Our target is an X8 domain-containing protein from the 50 kb inversion clade.

Target sequence: MAKSTSSLVFLFIFPLLLSCNNLGRNVKFAYGLEAQKSWCVAKPSSSDSTLENNIQYACSILGDCKMIQPGGSCFDPNNLLNHASVVMNQYYAFSGGNGWNCYFAGSGLIAVSDPSYDNCKYA

Starting minibinder: DDEEYEEKIIAQIKEILAEYKKQHPNIAEGDREMAVIVRDKNGNRLTYLIEIKKGIYYVFLDENGKKKLVKSFPA

Predicted complex (target, then binder):
């Protein structure tokens, strides 16, 4: 049985009832089970061409990447490593967060702490 | 002063890795890489690259694309 409105999951049933927007979030309830969240970022050693390819691929699958364009919450700092990391992670989360979703031809690196900053929130 | 703060950061990294290992108990059985992001004393993000090789964590600080080995310890 899920506890609290926020709560959570089930079995983990998502409470699609009223708190359904928790589908992409972990259950954090009394059952003592909580999936470890991880993120995908670009390796700092990645070449510019690799980072550009990763951005193009991830954005084509996601449909848009306005967050890394001027005026977007993740545009600054304006560099390829930052932009690629943001969209690679968006793709990773969109695809289910499995390790192979962070491969990117060997340029992806799993982060085990939250890389978000300022108004740029990693999915 | 800076040495004392670096030891606090390494302790944070060890705690993060220990928690991650609870969810991934076989993490040390293969070679792999991961990142740990922490905050310095001024609140700035620091990215540490963690390499696991033959059951040992190798902790590197990434500074402008160059990595510097900071610490290693058994996984």
């Amino acid at each position: 049985m899920a506890k609290s409105t926020s709560s959570l999951v089930f079995l983990f049933i998502f409470p699609l009832l009223l708190s359904c927007n928790n589908l992409g979030r972990n259950v954090k309830f009394a059952y003592g089970l909580e999936a470890q969240k991880s993120w995908c970022v670009a390796k700092p050693s990645s070449s510019d061409s690799t980072l550009e390819n990763n951005i193009q691929y991830a954005c084509s699958i996601l449909g848009d990447c306005k967050m890394i364009q001027p005026g977007g919450s993740c545009f600054d700092p304006n560099n390829l490593l930052n932009h690629a990391s943001v969209v690679m992670n968006q793709y990773y989360a969109f695809s289910g967060g499995n390790g192979w979703n962070c491969y990117f031809a060997g340029s992806g690196l799993i982060a085990v702490s939250d890389p978000s900053y300022d108004n740029c929130k990693y999915a | 002063d800076d040495e004392e703060y670096e030891e606090k950061i390494i302790a944070q990294i060890k705690e993060i890795l220990a928690e991650y290992k609870k969810q991934h108990p076989n993490i040390a059985e293969g070679d792999r890489e991961m990142a740990v992001i922490v905050r310095d004393k001024n609140g700035n993000r620091l990215t540490y690259l963690i390499e696991i090789k033959k059951g040992i964590y190798y902790v590197f600080l990434d500074e402008n694309g160059k990595k510097k080995l900071v610490k290693s310890f058994p996984a």

Every structure and binding effect here is a prediction, computed from modelled interfaces rather than measured.

## Variant 1: E19K and A35R

Together, E19K and A35R render the binder far less potent at binding the target, as predicted. Start with the binder's Ala35, in its first strand. Its backbone hydrogen-bonds to the backbone of target Ile110 and Val112, and its methyl group rests against Leu109 and Ala111. Binder Glu19, in the first helix, only grazes target Gln36. The mutant cannot be placed reliably on the target, and I suspect that arginine is too long and too charged for alanine's niche.

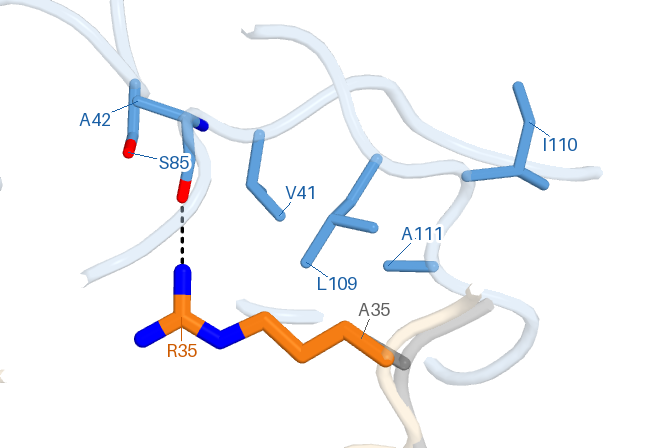
A35R, with the old side chain in gray, the new one in orange, and target residues including Leu109, Ile110 and Ala111 in blue. These views use one predicted model apiece and draw its polar contacts as dashes; the discussion ignores those that don't recur across predictions.

## Variant 2: E33I, M34F and A35F

Here is the call for E33I, M34F and A35F: predicted binding is sharply down. Along this strand, binder Glu33 forms a salt bridge with target Lys43, and binder Met34 leans on target Val112. We lose the charge, add bulky rings side by side, and get no dependable complex. Extra hydrophobic surface presumably helps only where there is room for it.

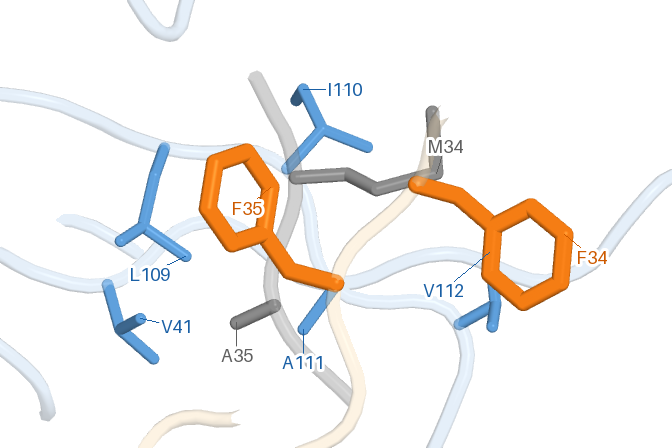
A35F and M34F beside target Leu109, Ile110, Ala111 and Val112.

## Variant 3: A35D and R39H

Bottom line on A35D with R39H: much poorer binding in the model. Aspartate would bring a negative charge up against target Leu109 and Ala111, where shedding its water should be costly. Further along the strand, histidine replaces binder Arg39, which hydrogen-bonds to the backbone of target Ser116. No convincing binding mode emerges, and either mutation could contribute.

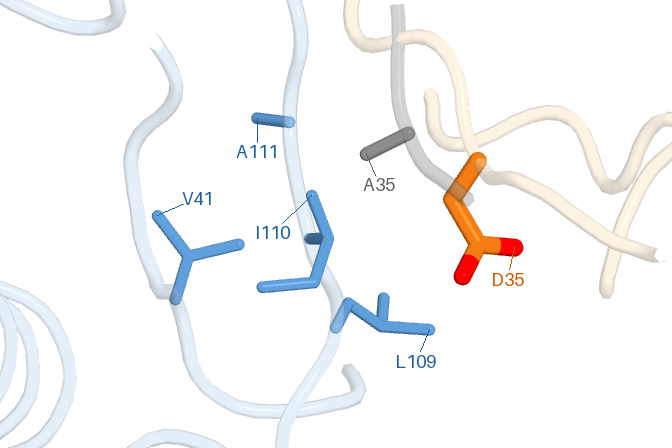
A35D near target Val41, Leu109, Ile110 and Ala111.

## Variant 4: E33R and A35L

E33R and A35L are predicted to leave the binder much less sticky toward the target. Again, the complex is too uncertain to read. Arginine at binder position 33 would face target Lys43 with a like charge. Leucine at 35 suits nonpolar surroundings, but it may hold the backbones too far apart to pair.

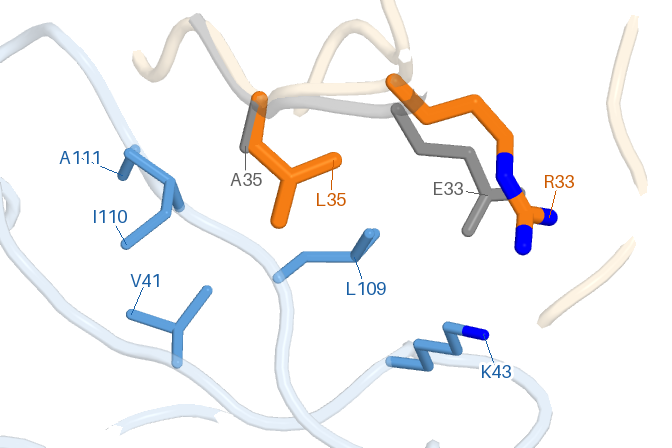
A35L and E33R with target Lys43, Leu109 and Ala111.

## Variant 5: E19R and E33Y

E19R with E33Y renders the binder less potent in the prediction. This time we have contacts to compare. Binder Tyr33 lies against target Leu109, as the glutamate does, but the salt bridge to Lys43 is gone. Binder Arg19 also gives up a faint touch on target Gln36. The lost charge pair looks like the larger cost, and we stay with the starting design as the parent sequence.

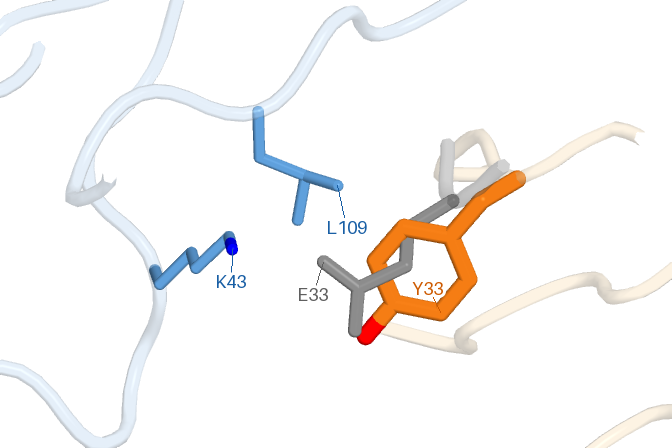
E33Y next to target Lys43 and Leu109.

## Variant 6: E19L and A35S

The call for E19L and A35S is that computed binding is far down, with no trustworthy placement of the binder. Notice that serine is only a hydroxyl larger than alanine. If position 35 is responsible, as the marginal contact of binder Glu19 suggests, then even a small polar addition is unwelcome beside target Leu109 and Ala111.

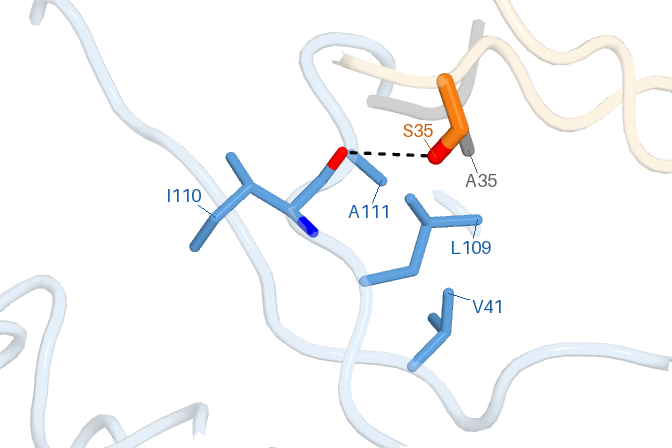
A35S among target Val41, Leu109, Ile110 and Ala111.

## Variant 7: Q23L, H24N and E29D

Bottom line on Q23L, H24N and E29D: predicted binding is essentially unaffected. At the end of the binder's first helix, Leu23 takes over the glutamine's contact with target Gln36. In the following loop, Asn24 brushes Gln36 as histidine does, and position 29 stays off the target. Binder Arg45 picks up a hydrogen bond to target Tyr122, without evident benefit. The parent sequence stands.

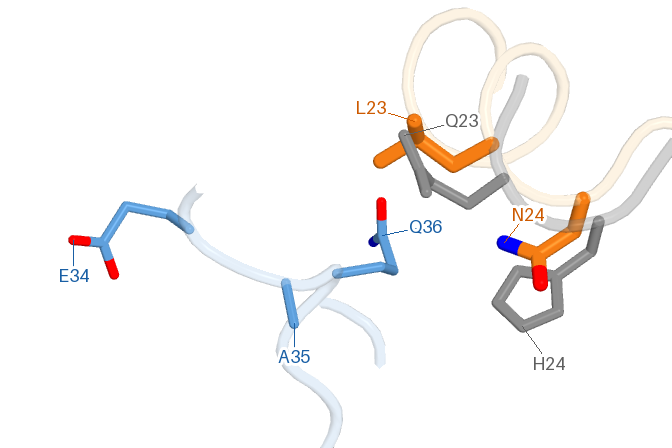
Q23L and H24N near target Glu34, Ala35 and Gln36.

## Variant 8: M34L and F73Y

M34L and F73Y make the modelled binder stickier toward the target. Where binder Met34 reaches target Val112, Leu34 reaches Ile110 as well. A branched, less flexible side chain plausibly fits these aliphatic neighbours better. Position 73, in the binder's fourth strand, makes no lasting target contact with either ring, so leucine is the likelier cause, though it is not tested alone. Both mutations enter the parent sequence.

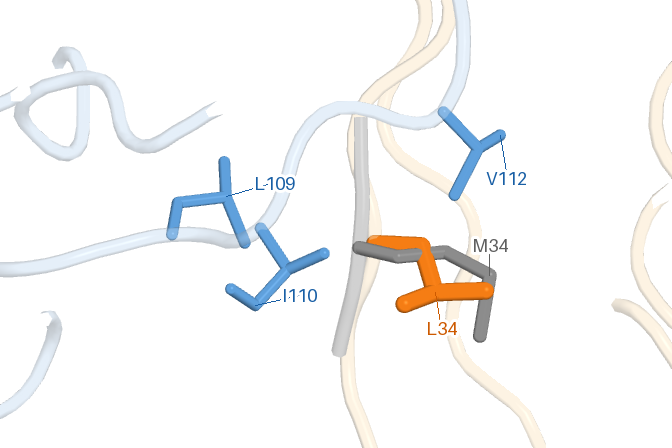
M34L alongside target Leu109, Ile110 and Val112.

## Variant 9: E15Q and R32S

E15Q and R32S render the binder more potent, according to the prediction. One removes a negative charge from the binder's first helix, the other a positive charge from its first strand. Neither position holds on to the target before or after, so the contacts do not explain the gain. We carry both forward.

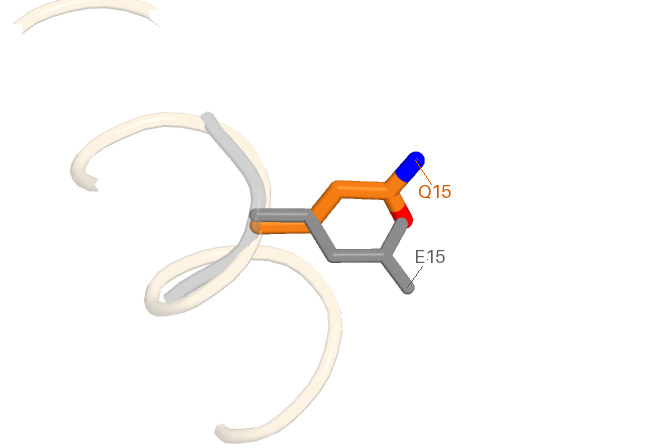
E15Q, with no target residue close enough to be drawn.

## Variant 10: R39Y and R45V

Here is the call for R39Y and R45V: expected binding is steeply down. In the parent sequence, Arg45 extends from the binder's second strand to hydrogen-bond with target Asn82 and the backbone of Pro115, while lying against Tyr117. Valine is short, has no polar tip, and only skims Tyr117. Binder Tyr39 keeps the bond to the target's Ser116 backbone and adds one to that of Asp114, but this apparently cannot make up for losing Arg45.

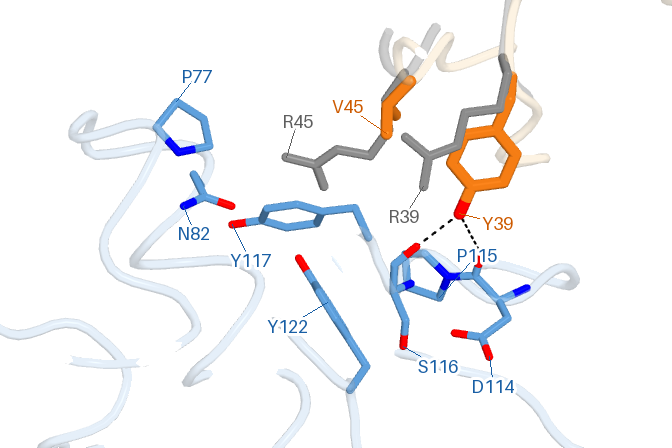
R39Y and R45V with target Asn82, Asp114, Pro115, Ser116 and Tyr117.

## Variant 11: A35F and D62Y

Bottom line on A35F and D62Y: far poorer predicted binding. The binder shifts on the target. Its Phe35 still touches target Leu109 and Ala111 and pairs with the Val112 backbone, but no longer with Ile110. In the binder's third strand, position 62 trades target Pro44 for Leu109.

The shift brings new contacts, including binder Ile37 against target Val41. But binder Glu33 loses its salt bridge, and binder Arg39 and Arg45 lose their bonds to the target's backbone. My reading is that the added bulk pushes these polar partners out of alignment.

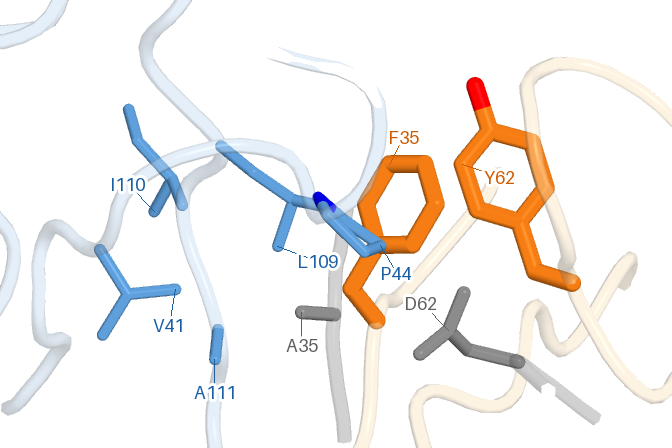
A35F and D62Y near target Val41, Pro44, Leu109 and Ala111.

## Variant 12: I37L and R45M

I37L and R45M leave the binder less sticky in the model. Binder Leu37 preserves the isoleucine's backbone hydrogen bond to target Ser113 and its contact with Pro115. Binder Met45, however, loses the bonds to target Asn82 and Pro115 and the packing against Tyr117, and just brushes Asp114, Pro115 and Ser116. Methionine has much of arginine's length, so the guanidinium group is probably what matters.

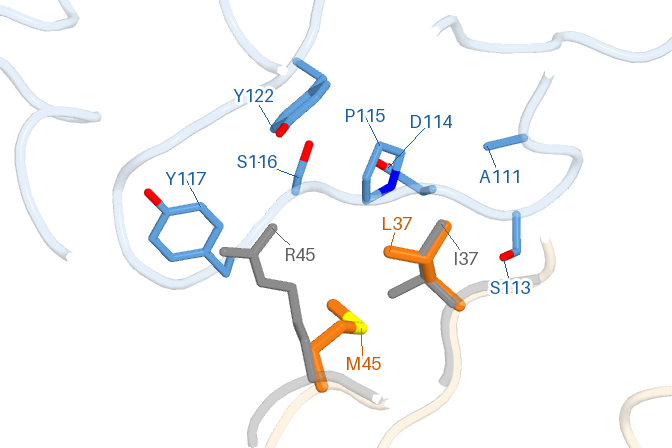
R45M and I37L beside target Ser113, Asp114, Pro115, Ser116 and Tyr117.

## Variant 13: R39K, N64G and K68R

R39K, N64G and K68R are predicted to render the binder more potent. You might not expect that, since binder Lys39 keeps the positive charge but reduces the hydrogen bond with target Ser116 to a glancing contact. Binder positions 64, in a loop, and 68, in the fourth strand, stay clear of the target. The contacts offer no explanation, though the Ser116 bond appears dispensable. All three mutations join the parent sequence.

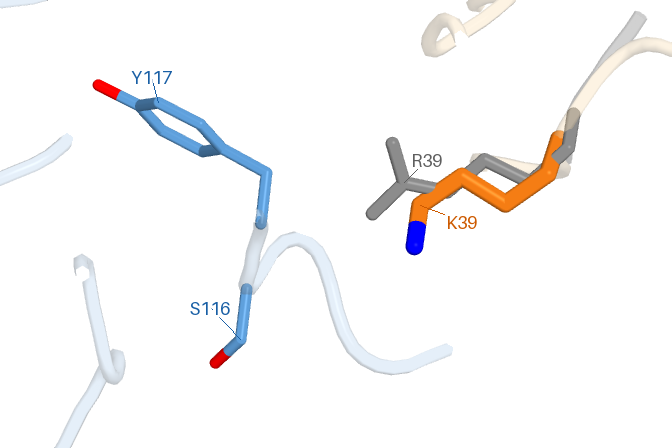
R39K near target Ser116 and Tyr117.

## Variant 14: K22R, N26H and K53R

The call for K22R, N26H and K53R is that computed binding is about flat. These sit in the binder's first helix, the following loop and the second strand, and none engages the target in either form. Mild substitutions away from the interface seem to matter little here, and we keep the parent sequence.

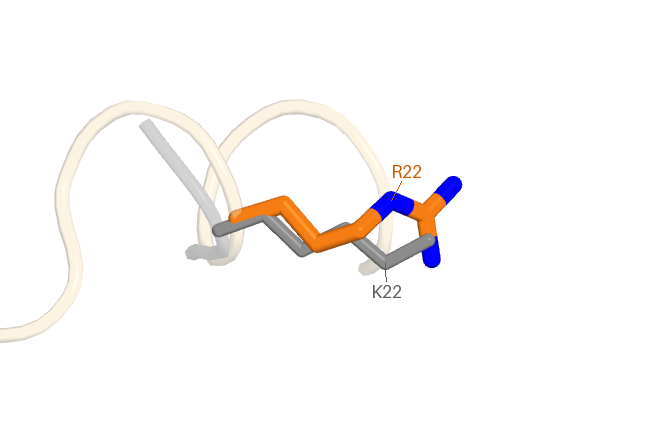
K22R, which has no target residue near enough to show.

## Variant 15: H24L and K39V

Bottom line on H24L and K39V: poorer modelled binding. Binder position 24 is off the target before and after. Binder Val39 loses lysine's light contact with target Ser116, and binder Arg45 loses its hydrogen bond to target Asn82. A short, branched residue at 39 may unsettle Arg45 indirectly, although I cannot separate that from the loop mutation.

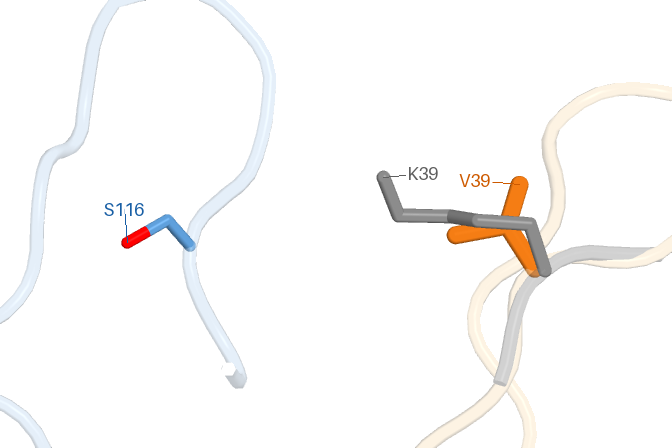
K39V and target Ser116.

## Variant 16: Q23A and I27L

With Q23A and I27L, the binder is predicted to be about as sticky as before. Binder Gln23 now has only a tenuous contact with target Gln36, and alanine drops it. Binder position 27, in the loop, makes no stable contact either way. The Gln36 edge seems to contribute little, and neither mutation is kept.

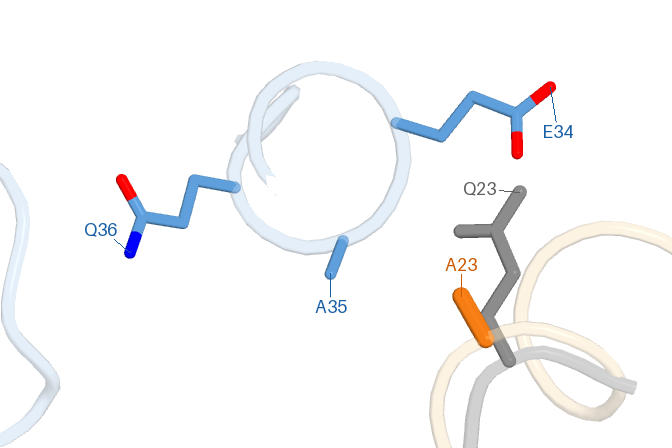
Q23A opposite target Glu34, Ala35 and Gln36.

## Variant 17: L34K, A35Y and D62P

L34K, A35Y and D62P render the binder far less potent in the prediction, with no credible complex to inspect. Each is a plausible culprit. Lysine puts a charge where binder Leu34 meets target Ile110 and Val112. Tyrosine would crowd the space of binder Ala35. Proline could distort the strand where binder Asp62 touches target Pro44.

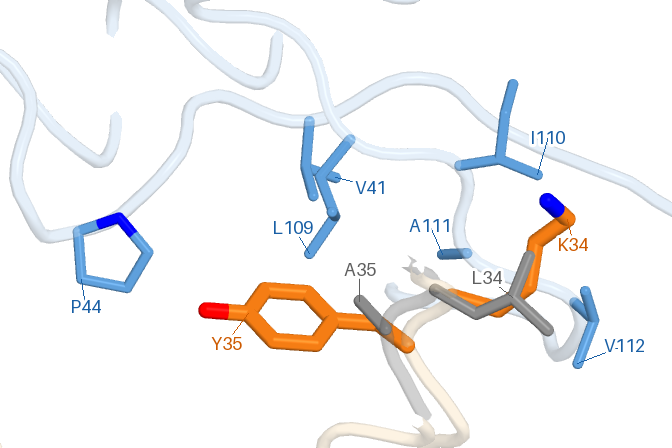
A35Y and L34K with target Leu109, Ile110, Ala111 and Val112.

## Variant 18: I13V and N26H

Here is the call for I13V and N26H: predicted binding is roughly flat. Valine trims a carbon from a side chain in the binder's first helix, and histidine adds a ring to the loop. Neither site has a persistent target contact, before or after, and the parent sequence is unchanged.

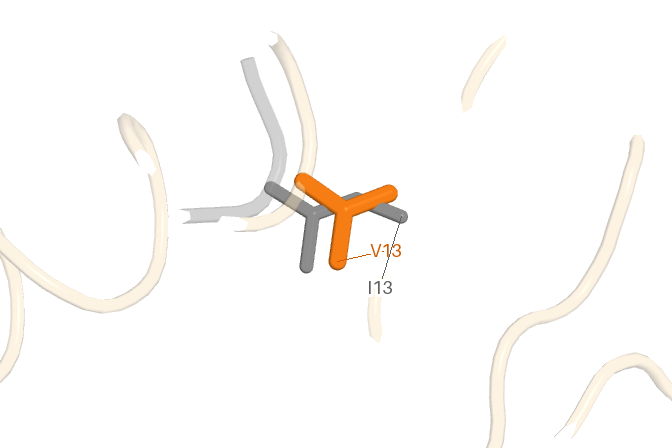
I13V, with no target residue within drawing distance.

## What the predictions favor

The best design is variant 13, which carries E15Q, R32S, M34L, R39K, N64G, K68R and F73Y. Its modelled interface is confident, and its predicted binding is far better than that of the starting design.

Final sequence: DDEEYEEKIIAQIKQILAEYKKQHPNIAEGDSELAVIVKDKNGNRLTYLIEIKKGIYYVFLDEGGKKRLVKSYPA

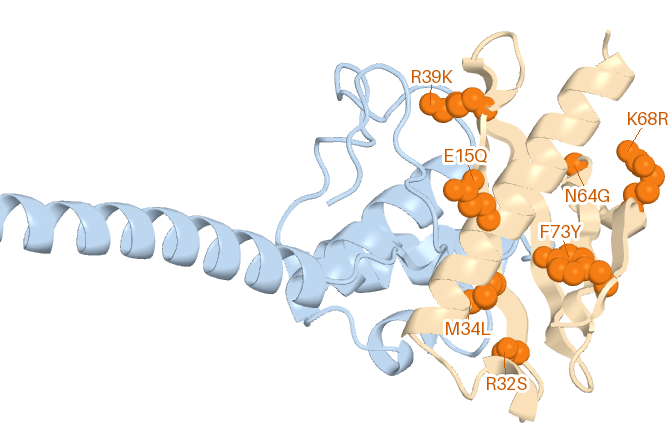
The final complex, with the target in pale blue, the binder in pale orange, and side chains that differ from the start as orange spheres.

The predictions favor a binder strand that pairs, backbone to backbone, with target Ile110 and Val112. Keep alanine at binder position 35, against target Leu109 and Ala111. Every variant that replaces it fares far worse, though each carries other mutations too. Beside it, favor leucine at 34 for target Ile110 and Val112, and an aliphatic residue such as isoleucine at 37 for Pro115, with its backbone bonded to Ser113.

Around that centre, the models favor glutamate at binder position 33 for target Lys43, and arginine at 45 for Asn82, the Pro115 backbone and Tyr117. Lysine serves at 39. Binder Ile16 and Tyr20 cover target Val112, while binder Leu49 and Asp62 rest on target Pro44. The edge near target Gln36 looks forgiving.

Above all, the predictions argue against adding bulk or polarity at binder position 35, and against trading the charged side chains at 33 and 45 for hydrophobic ones.